Antibody replacements against a viral tail protein

The starting antibody covers a patch of strands and loops on a tail protein from a viral metagenome, where small polar side chains mingle with aliphatic ones and a few charges.

Target: MAFEDGSKNVKVIGGPISFYEEYTTTNLYVERSFGGACNSLTITNDSSTDTVSISFDGTTLEADLKPGESLTLNTQDRSSVYIIGATGGDNVRIWGW

Starting antibody Fv: VH: QVQLQQSDAELVKPGASVKISCKASGYTFTKFPMHWAKQKPEQGLEWIGYIDPRDGITKYNEKFKGKATLTADKSSSTAYMQLNSLTSEDSAVYFCKRDGKDHWGQGTTLTVSS VL: DIQMTQSPASLSVSVGETVTITCRASENKRLYVAWYQQKQGKSPQLLVYANDKLADGVPSRFSGSGSGTQYSLKINSLQSEDFGSYYCQHYFRGPPTFGGGTRLEIK

Predicted starting complex, target first:
Amino acid sequence: MAFEDGSKNVKVIGGPISFYEEYTTTNLYVERSFGGACNSLTITNDSSTDTVSISFDGTTLEADLKPGESLTLNTQDRSSVYIIGATGGDNVRIWGW
Amino acid sequence: QVQLQQSDAELVKPGASVKISCKASGYTFTKFPMHWAKQKPEQGLEWIGYIDPRDGITKYNEKFKGKATLTADKSSSTAYMQLNSLTSEDSAVYFCKRDGKDHWGQGTTLTVSS
Amino acid sequence: DIQMTQSPASLSVSVGETVTITCRASENKRLYVAWYQQKQGKSPQLLVYANDKLADGVPSRFSGSGSGTQYSLKINSLQSEDFGSYYCQHYFRGPPTFGGGTRLEIK
């Protein structure tokens, strides 16, 4: 049972961060800072050919996004995400709130 | 067109330092890390490290920590590699390479004359 | 760090033959592997990236394959312009190290 999770009151202190970036990937995990903590993150891989991969620490693989895929994550208290492309040069859209 | 133009060949004495440049054009310099590699004659390529020109963050092959120092100048779109305490083992061709696509500098030959 | 062990170190073959060059990764982890061709005195040129994707402008006689610890570059119907050195490089996890290279020579 996740009663503590369901009863958890989350105060937005200083207001929620709305973050949006159109980012061109590289062959390295490059940190994309939100400018503050976000609760949710949506990433869209706009590549027609290449996979894009996501990490929260720059080394641990969290998820792959195949060409055209989108992923929404609960990023509680995180202020950045690392993104790497199979080729680099692939466009992604990153949305946090 | 993406172009990476490296500085001219260097002839230096043991114990000296050298700074090799890699001037980028044809793309936004801060969007892609710059890698460096070493190639001795008749030998393979060794990865030295990269620098992210956006924030100056670097990562090095352990073999080259203390030997190489990578920097970047955003205003001139130029990456630099300084090599310290040179020995004959440092004689090689050195390449810069932009992260991602196949964009290499032409190579800079370093000769350390004993 | 992940090491790439490339074989063979050299190969002497005739035009028209099929060649396979291999790289073994020291760890069974997901990697992306690129293959480069280098002519004497020139910069490396990309042939294959992301294990099996052909770079733009590269003839279809080149192909890459592999996963886990085993990766290969295959050259079908070798042409005279294909002689030179070949290198694999991994990327995705840790320092992007190169294999030791393969010198491909005319018989």

All structures and binding effects here are computer predictions, not measurements. H: and L: mark the heavy and light chains, each numbered sequentially; target residues have no prefix. Each variant builds on the current lead, initially the starting antibody.

H:Y50 touches L28, H:D99 touches T26 and N27, L:Y49 meets T87, and L:Y91 spans N27 and A86. Might H:Y50→H/H:D99→K/L:Y49→R/L:Y91→H be expected to bind more poorly? Yes, far poorer binding is expected. No reliable pose emerges, so contacts cannot explain why.

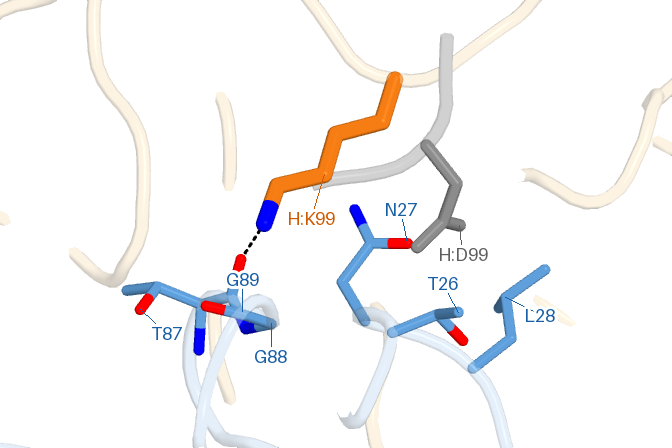
H:D99→K near T26 and N27, with the old side chain gray, the new one orange and target residues blue. These views use one predicted model apiece and draw its polar contacts as dashes; the text follows the consensus of the predictions, so the two can differ.

H:K31 hydrogen-bonds to T24 and the H:G100 backbone to N27, while L:Y49 rests on T87 and L:F92 on S53 and I84. Does H:K31→N/H:G100→S/L:Y49→V/L:F92→L do anything to binding? Yes, predicted binding strengthens greatly, and this becomes the current lead. The pose shifts, bringing H:P33 and H:Y50 onto V30. H:S100 bonds to the T87 backbone, L:V49 keeps T87, and H:N31 has no steady partner. In CDR-L3, L:L92 meets L61 and bonds through its backbone to Y29. The smaller light-chain side chains may permit this reseating, though no single replacement can be credited.

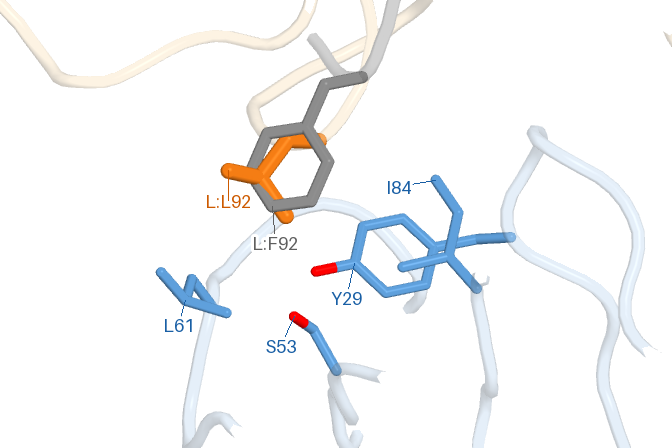
L:F92→L with Y29, S53, L61 and I84.

H:F32 in CDR-H1 lies against T24, and L:A50 in CDR-L2 against A86. How would you characterise the impact of H:F32→T/L:A50→F on the bound state? The modelled complex is destabilised. H:T32 only grazes T26, while L:F50 reaches A86 and T87. Losing the T24 packing and the bond from L:L92 to Y29 may outweigh that extra reach.

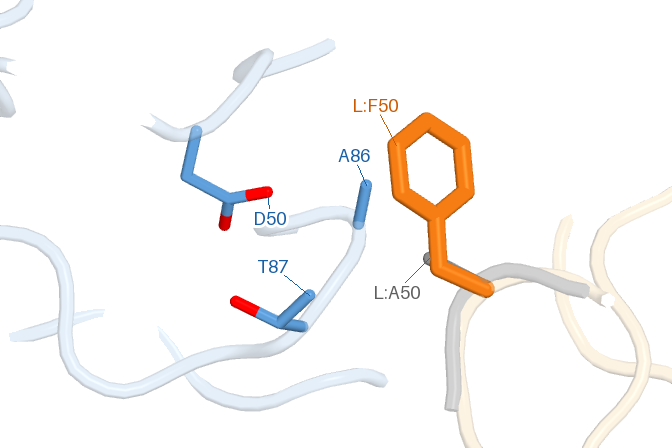
L:A50→F beside A86 and T87.

In CDR-H3, H:D99 touches T26, H:S100 holds N27 and T87, and H:K101 skims the T87 loop; L:L92 engages Y29 and L61. Is H:D99→S/H:S100→G/H:K101→Y/L:L92→D a stronger binder than the current lead, or a weaker one? A weaker one, by prediction. H:S99 keeps T26, but the other new residues make faint contact at most. Glycine lacks serine's hydroxyl, and aspartate probably suits nonpolar L61 poorly.

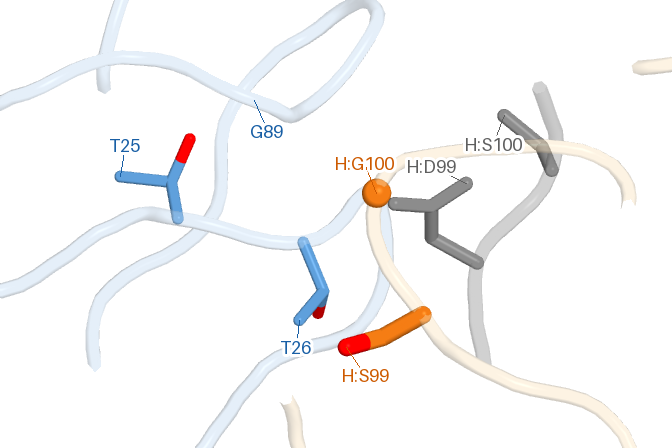
H:S100→G/H:D99→S near T25, T26 and G89, with the old binder overlaid on the new pose.

H:Y50 contacts V30 and the E31 backbone, L:Y32 touches A86, and L:V49 touches T87. L:Y91 sits against N27, I84 and A86, bonding to the A86 backbone. Would H:Y50→M/L:Y32→N/L:V49→M/L:Y91→W be worth keeping? No, computed binding declines sharply. The pose moves: L:M49 keeps T87, L:W91 lies on L28, and H:M50 and L:N32 only brush the target. Losing the hydrogen bonds to E31 and A86 plausibly contributes.

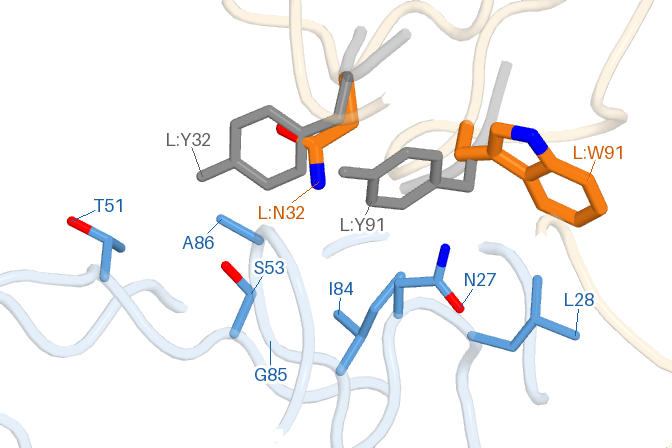
L:Y91→W/L:Y32→N with N27, L28, G85 and A86.

L:R30 in CDR-L1 forms a salt bridge with D64, while H:F32 meets T24, H:Y50 meets V30 and E31, and H:S100 meets N27 and T87. Might H:F32→V/H:Y50→L/H:S100→V/L:R30→F bind more poorly? Yes, much poorer binding is expected. H:L50 finds L28 and H:V100 finds G88 and G89, but H:V32 and L:F30 lack steady partners. These nonpolar side chains cannot reproduce the salt bridge or hydrogen bonds, a likely cost.

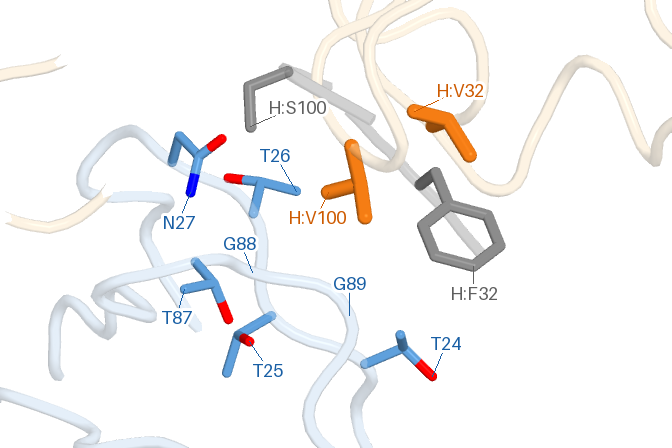
H:S100→V/H:F32→V near T24, N27, T87 and G89.

L:Y91 bridges N27, I84 and A86, and nearby L:R93 leans on L61. Does L:Y91→E/L:R93→I affect binding at all? Yes, it greatly weakens predicted binding. The pose shifts, and both new side chains merely skim the surface. A carboxylate seems a poor substitute for a broad ring in this partly nonpolar spot.

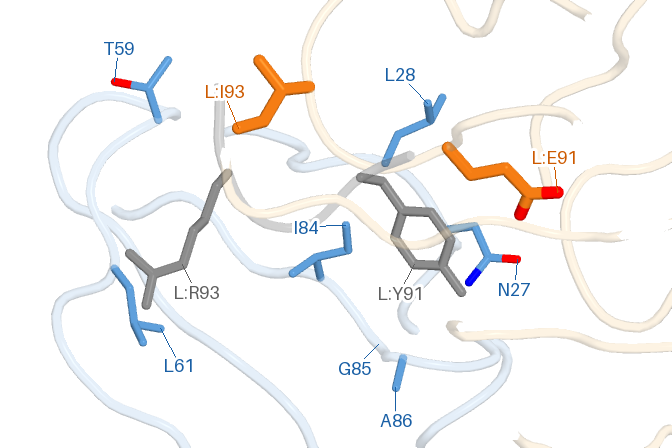
L:Y91→E/L:R93→I with N27, T59, L61 and I84.

H:P33 rests on V30, H:R98 grazes T26, H:S100 holds N27 and T87, and L:A50 touches A86. What does H:P33→E/H:R98→N/H:S100→T/L:A50→V do to the bound state? It is predicted to destabilise it. H:E33 gains a salt bridge with R32 and L:V50 adds T87, but H:T100 only brushes T26 and H:N98 disengages. The looser CDR-H3 contact may outweigh the new charge pair.

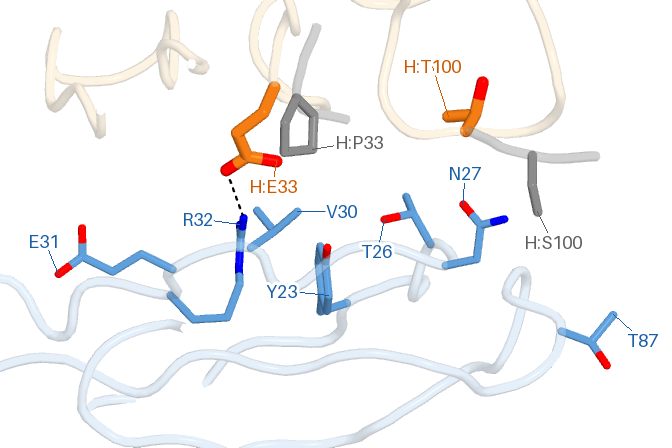
H:P33→E/H:S100→T near T26, V30, R32 and T87.

H:R54 in CDR-H2 pairs with E21 but lies near the like-charged R32, and L:K53 touches T87. Which better describes H:R54→K/L:K53→E, stronger or weaker than the current lead? Neither; predicted binding is about equal, and the lead stays. Lysine preserves both the attraction and the repulsion, and L:E53 still touches T87, suggesting that this contact depends little on charge.

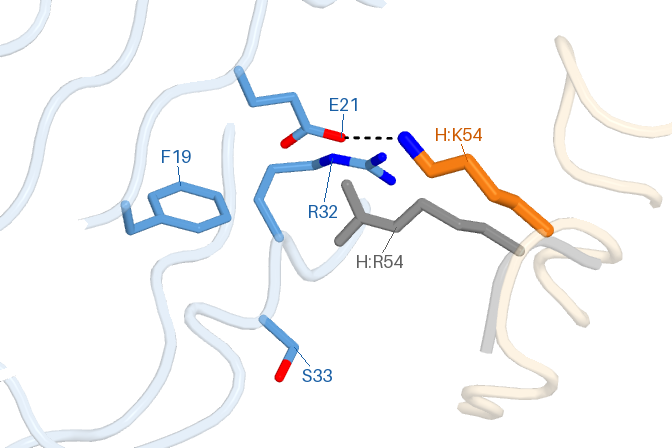
H:R54→K with E21 and R32.

Framework residue L:V49 touches T87, and L:L92 engages Y29 and L61. If L:V49→Y/L:L92→F were adopted, would it be worth keeping? No, modelled binding declines. L:Y49 keeps T87 and L:F92 lies on Y29, S53 and I84, while the heavy chain slips off V30 and regains starting contacts. This reversal suggests that one or both smaller side chains support the lead's pose.

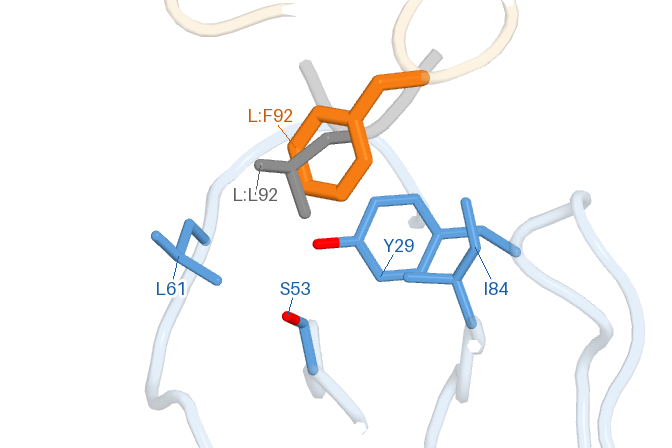
L:L92→F among Y29, S53, L61 and I84.

H:R54 pairs with E21, and L:Y91 bonds to the A86 backbone. Might H:R54→K/L:Y91→F be expected to bind more poorly? Yes, poorer binding is expected. L:F91 moves onto L28 without that bond, and H:K54 only grazes E21 and R32. Since H:R54→K is tolerated in an earlier pairing, the missing tyrosine hydroxyl is the likelier cause.

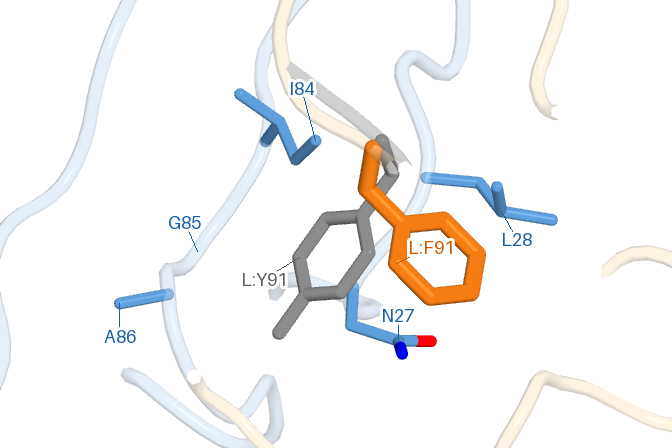
L:Y91→F beside N27, L28 and A86.

L:V49 touches T87, while L:Y91, L:L92 and L:G94 hydrogen-bond to A86, Y29 and T59 respectively. Does L:V49→Y/L:Y91→S/L:L92→F/L:G94→V change binding? Yes, it weakens it in the prediction. In a shifted pose, L:Y49 keeps T87, L:S91 bonds to N27 and L:F92 to Y29, but L:V94 only brushes L28. The new bonding apparently fails to repay the losses at A86 and T59.

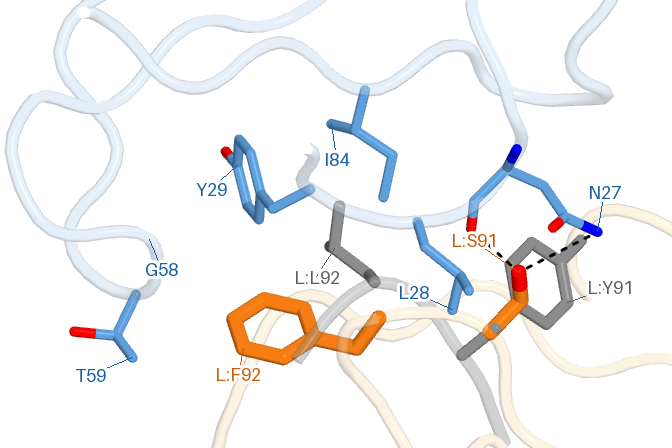
L:L92→F/L:Y91→S near N27, Y29 and T59, with the old binder overlaid on the new pose.

H:K97 barely reaches N27, whereas L:Y91 nestles against N27, I84 and A86. How would you characterise the impact of H:K97→L/L:Y91→W? The computed bound state is strongly destabilised. H:L97 has no steady contact, and L:W91 again lies on L28 without bonding to A86. The larger ring probably cannot fit as tyrosine does, though H:L97 may share the blame.

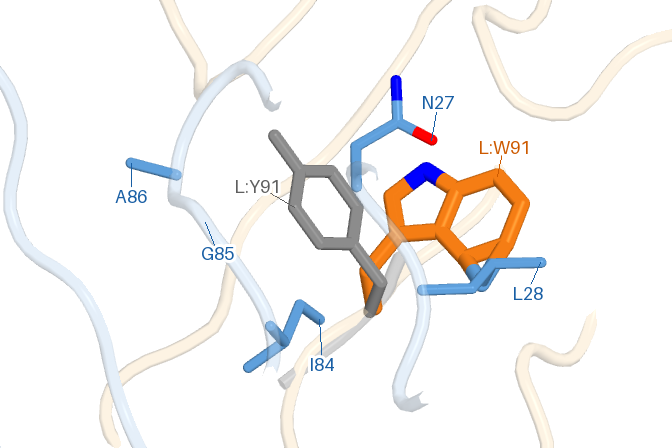
L:Y91→W with N27, L28, I84 and A86.

H:D99 lies against T26, and L:V49 against T87. Is H:D99→Y/L:V49→W stronger or weaker than the current lead? Neither; it is predicted to bind comparably and is not carried forward. H:Y99 meets L28 and L:W49 spans N27 and T87, perhaps offsetting the contacts that H:S100 loses.

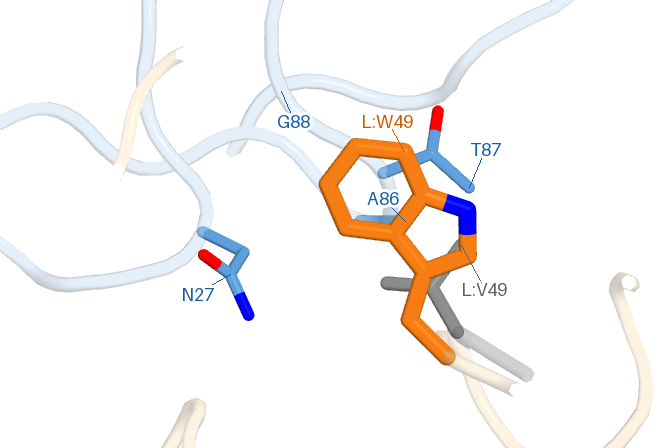
L:V49→W beside N27 and T87.

H:K97, at the base of CDR-H3, grazes N27, and L:P95 in CDR-L3 touches T59. Would H:K97→G/L:P95→F be worth keeping? Yes, predicted binding improves, and this becomes the current lead. L:F95 rests on T59, while H:G97 has no steady contact. Elsewhere H:W47 gains L28, H:K59 gains G58 and H:K101 gains N27, although H:S100 loses its bond to T87. A broader ring and a more flexible loop base may help the antibody settle, but their effects are not separated.

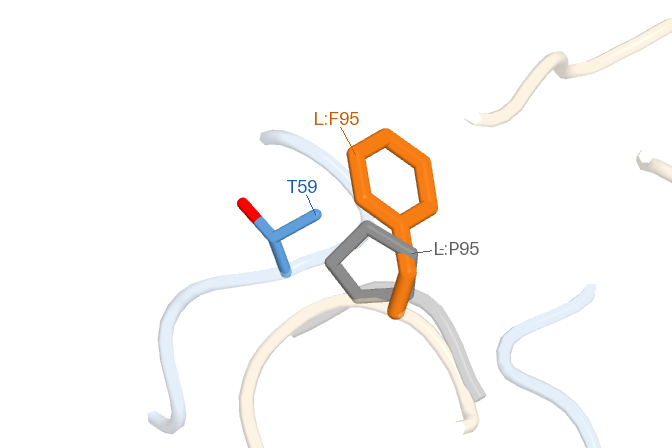
L:P95→F next to T59.

H:I57 brushes E31 and L:P96 brushes L28, while L:R93 rests on L61 and L:F95 on T59. Might H:I57→N/L:R93→L/L:F95→H/L:P96→L bind more poorly? Yes, far poorer binding is expected. L:L93 moves to T59, L:L96 still skims L28, and H:N57 and L:H95 disengage. H:D52 also loses its salt bridge with R32, so the disturbance seems to extend beyond the replaced residues.

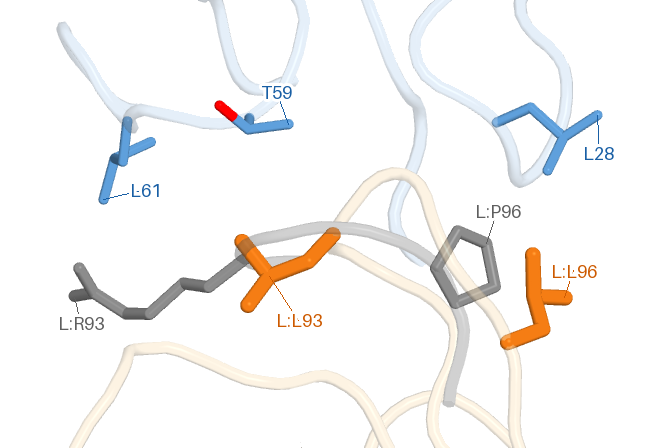
L:R93→L/L:P96→L with L28, T59 and L61.

H:D99 bonds to T26 and touches L28, H:K101 meets N27, L:L92 holds Y29 and L61, and L:F95 covers T59. Does H:D99→Q/H:K101→Y/L:L92→F/L:F95→P do anything to binding? Yes, predicted binding weakens greatly. H:Q99 makes only glancing contacts, H:Y101 and L:P95 make no steady ones, and L:F92 returns to S53 and I84. With the bond from L:G94 to T59 also gone, both CDR3 loops probably lose their grip.

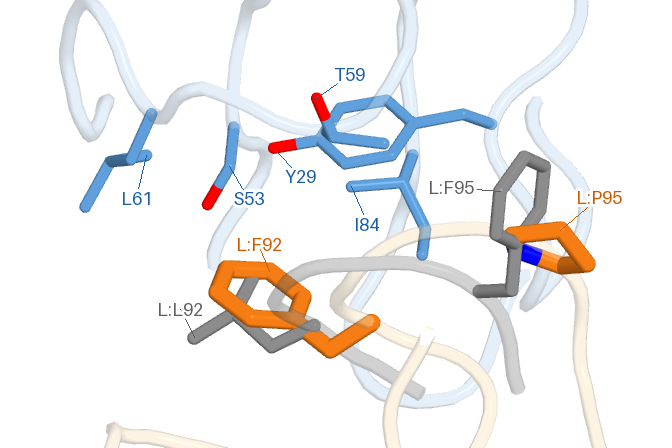
L:L92→F/L:F95→P near Y29, S53, T59, L61 and I84.

The best design overall carries H:K31→N/H:K97→G/H:G100→S/L:Y49→V/L:F92→L/L:P95→F and is predicted to bind far better than the start, with a confidently modelled interface.

Final antibody Fv: VH: QVQLQQSDAELVKPGASVKISCKASGYTFTNFPMHWAKQKPEQGLEWIGYIDPRDGITKYNEKFKGKATLTADKSSSTAYMQLNSLTSEDSAVYFCGRDSKDHWGQGTTLTVSS VL: DIQMTQSPASLSVSVGETVTITCRASENKRLYVAWYQQKQGKSPQLLVVANDKLADGVPSRFSGSGSGTQYSLKINSLQSEDFGSYYCQHYLRGFPTFGGGTRLEIK

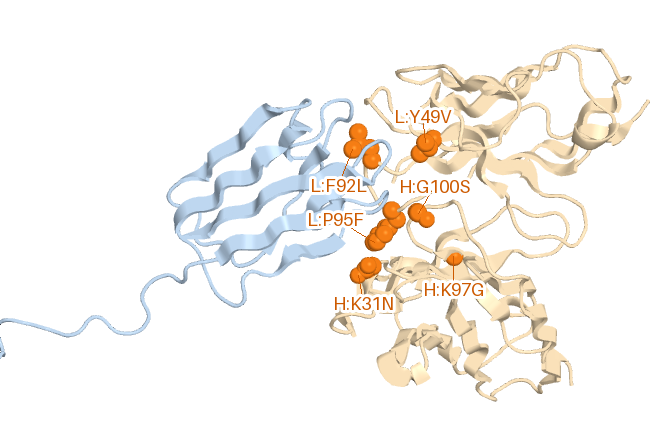
The final complex, with the target pale blue, the binder pale orange and side chains that differ from the start as orange spheres.

The predictions favor an interface built around CDR-L3: tyrosine at L:91 to bond to the A86 backbone, leucine at L:92 against L61, glycine at L:94 for backbone pairing with T59, and phenylalanine at L:95 together with glycine at H:97. Around this, they favor aromatic H:W47 and H:Y50 over L28, polar H:D99 at T26, and salt bridges from L:R30 to D64 and H:D52 to R32. L:49, L:53 and H:54 appear more tolerant. Most replacements are tested only in groups, but the predictions argue against replacing L:Y91, even with another aromatic, putting phenylalanine or aspartate at L:92, or trading several polar contacts at once for nonpolar packing.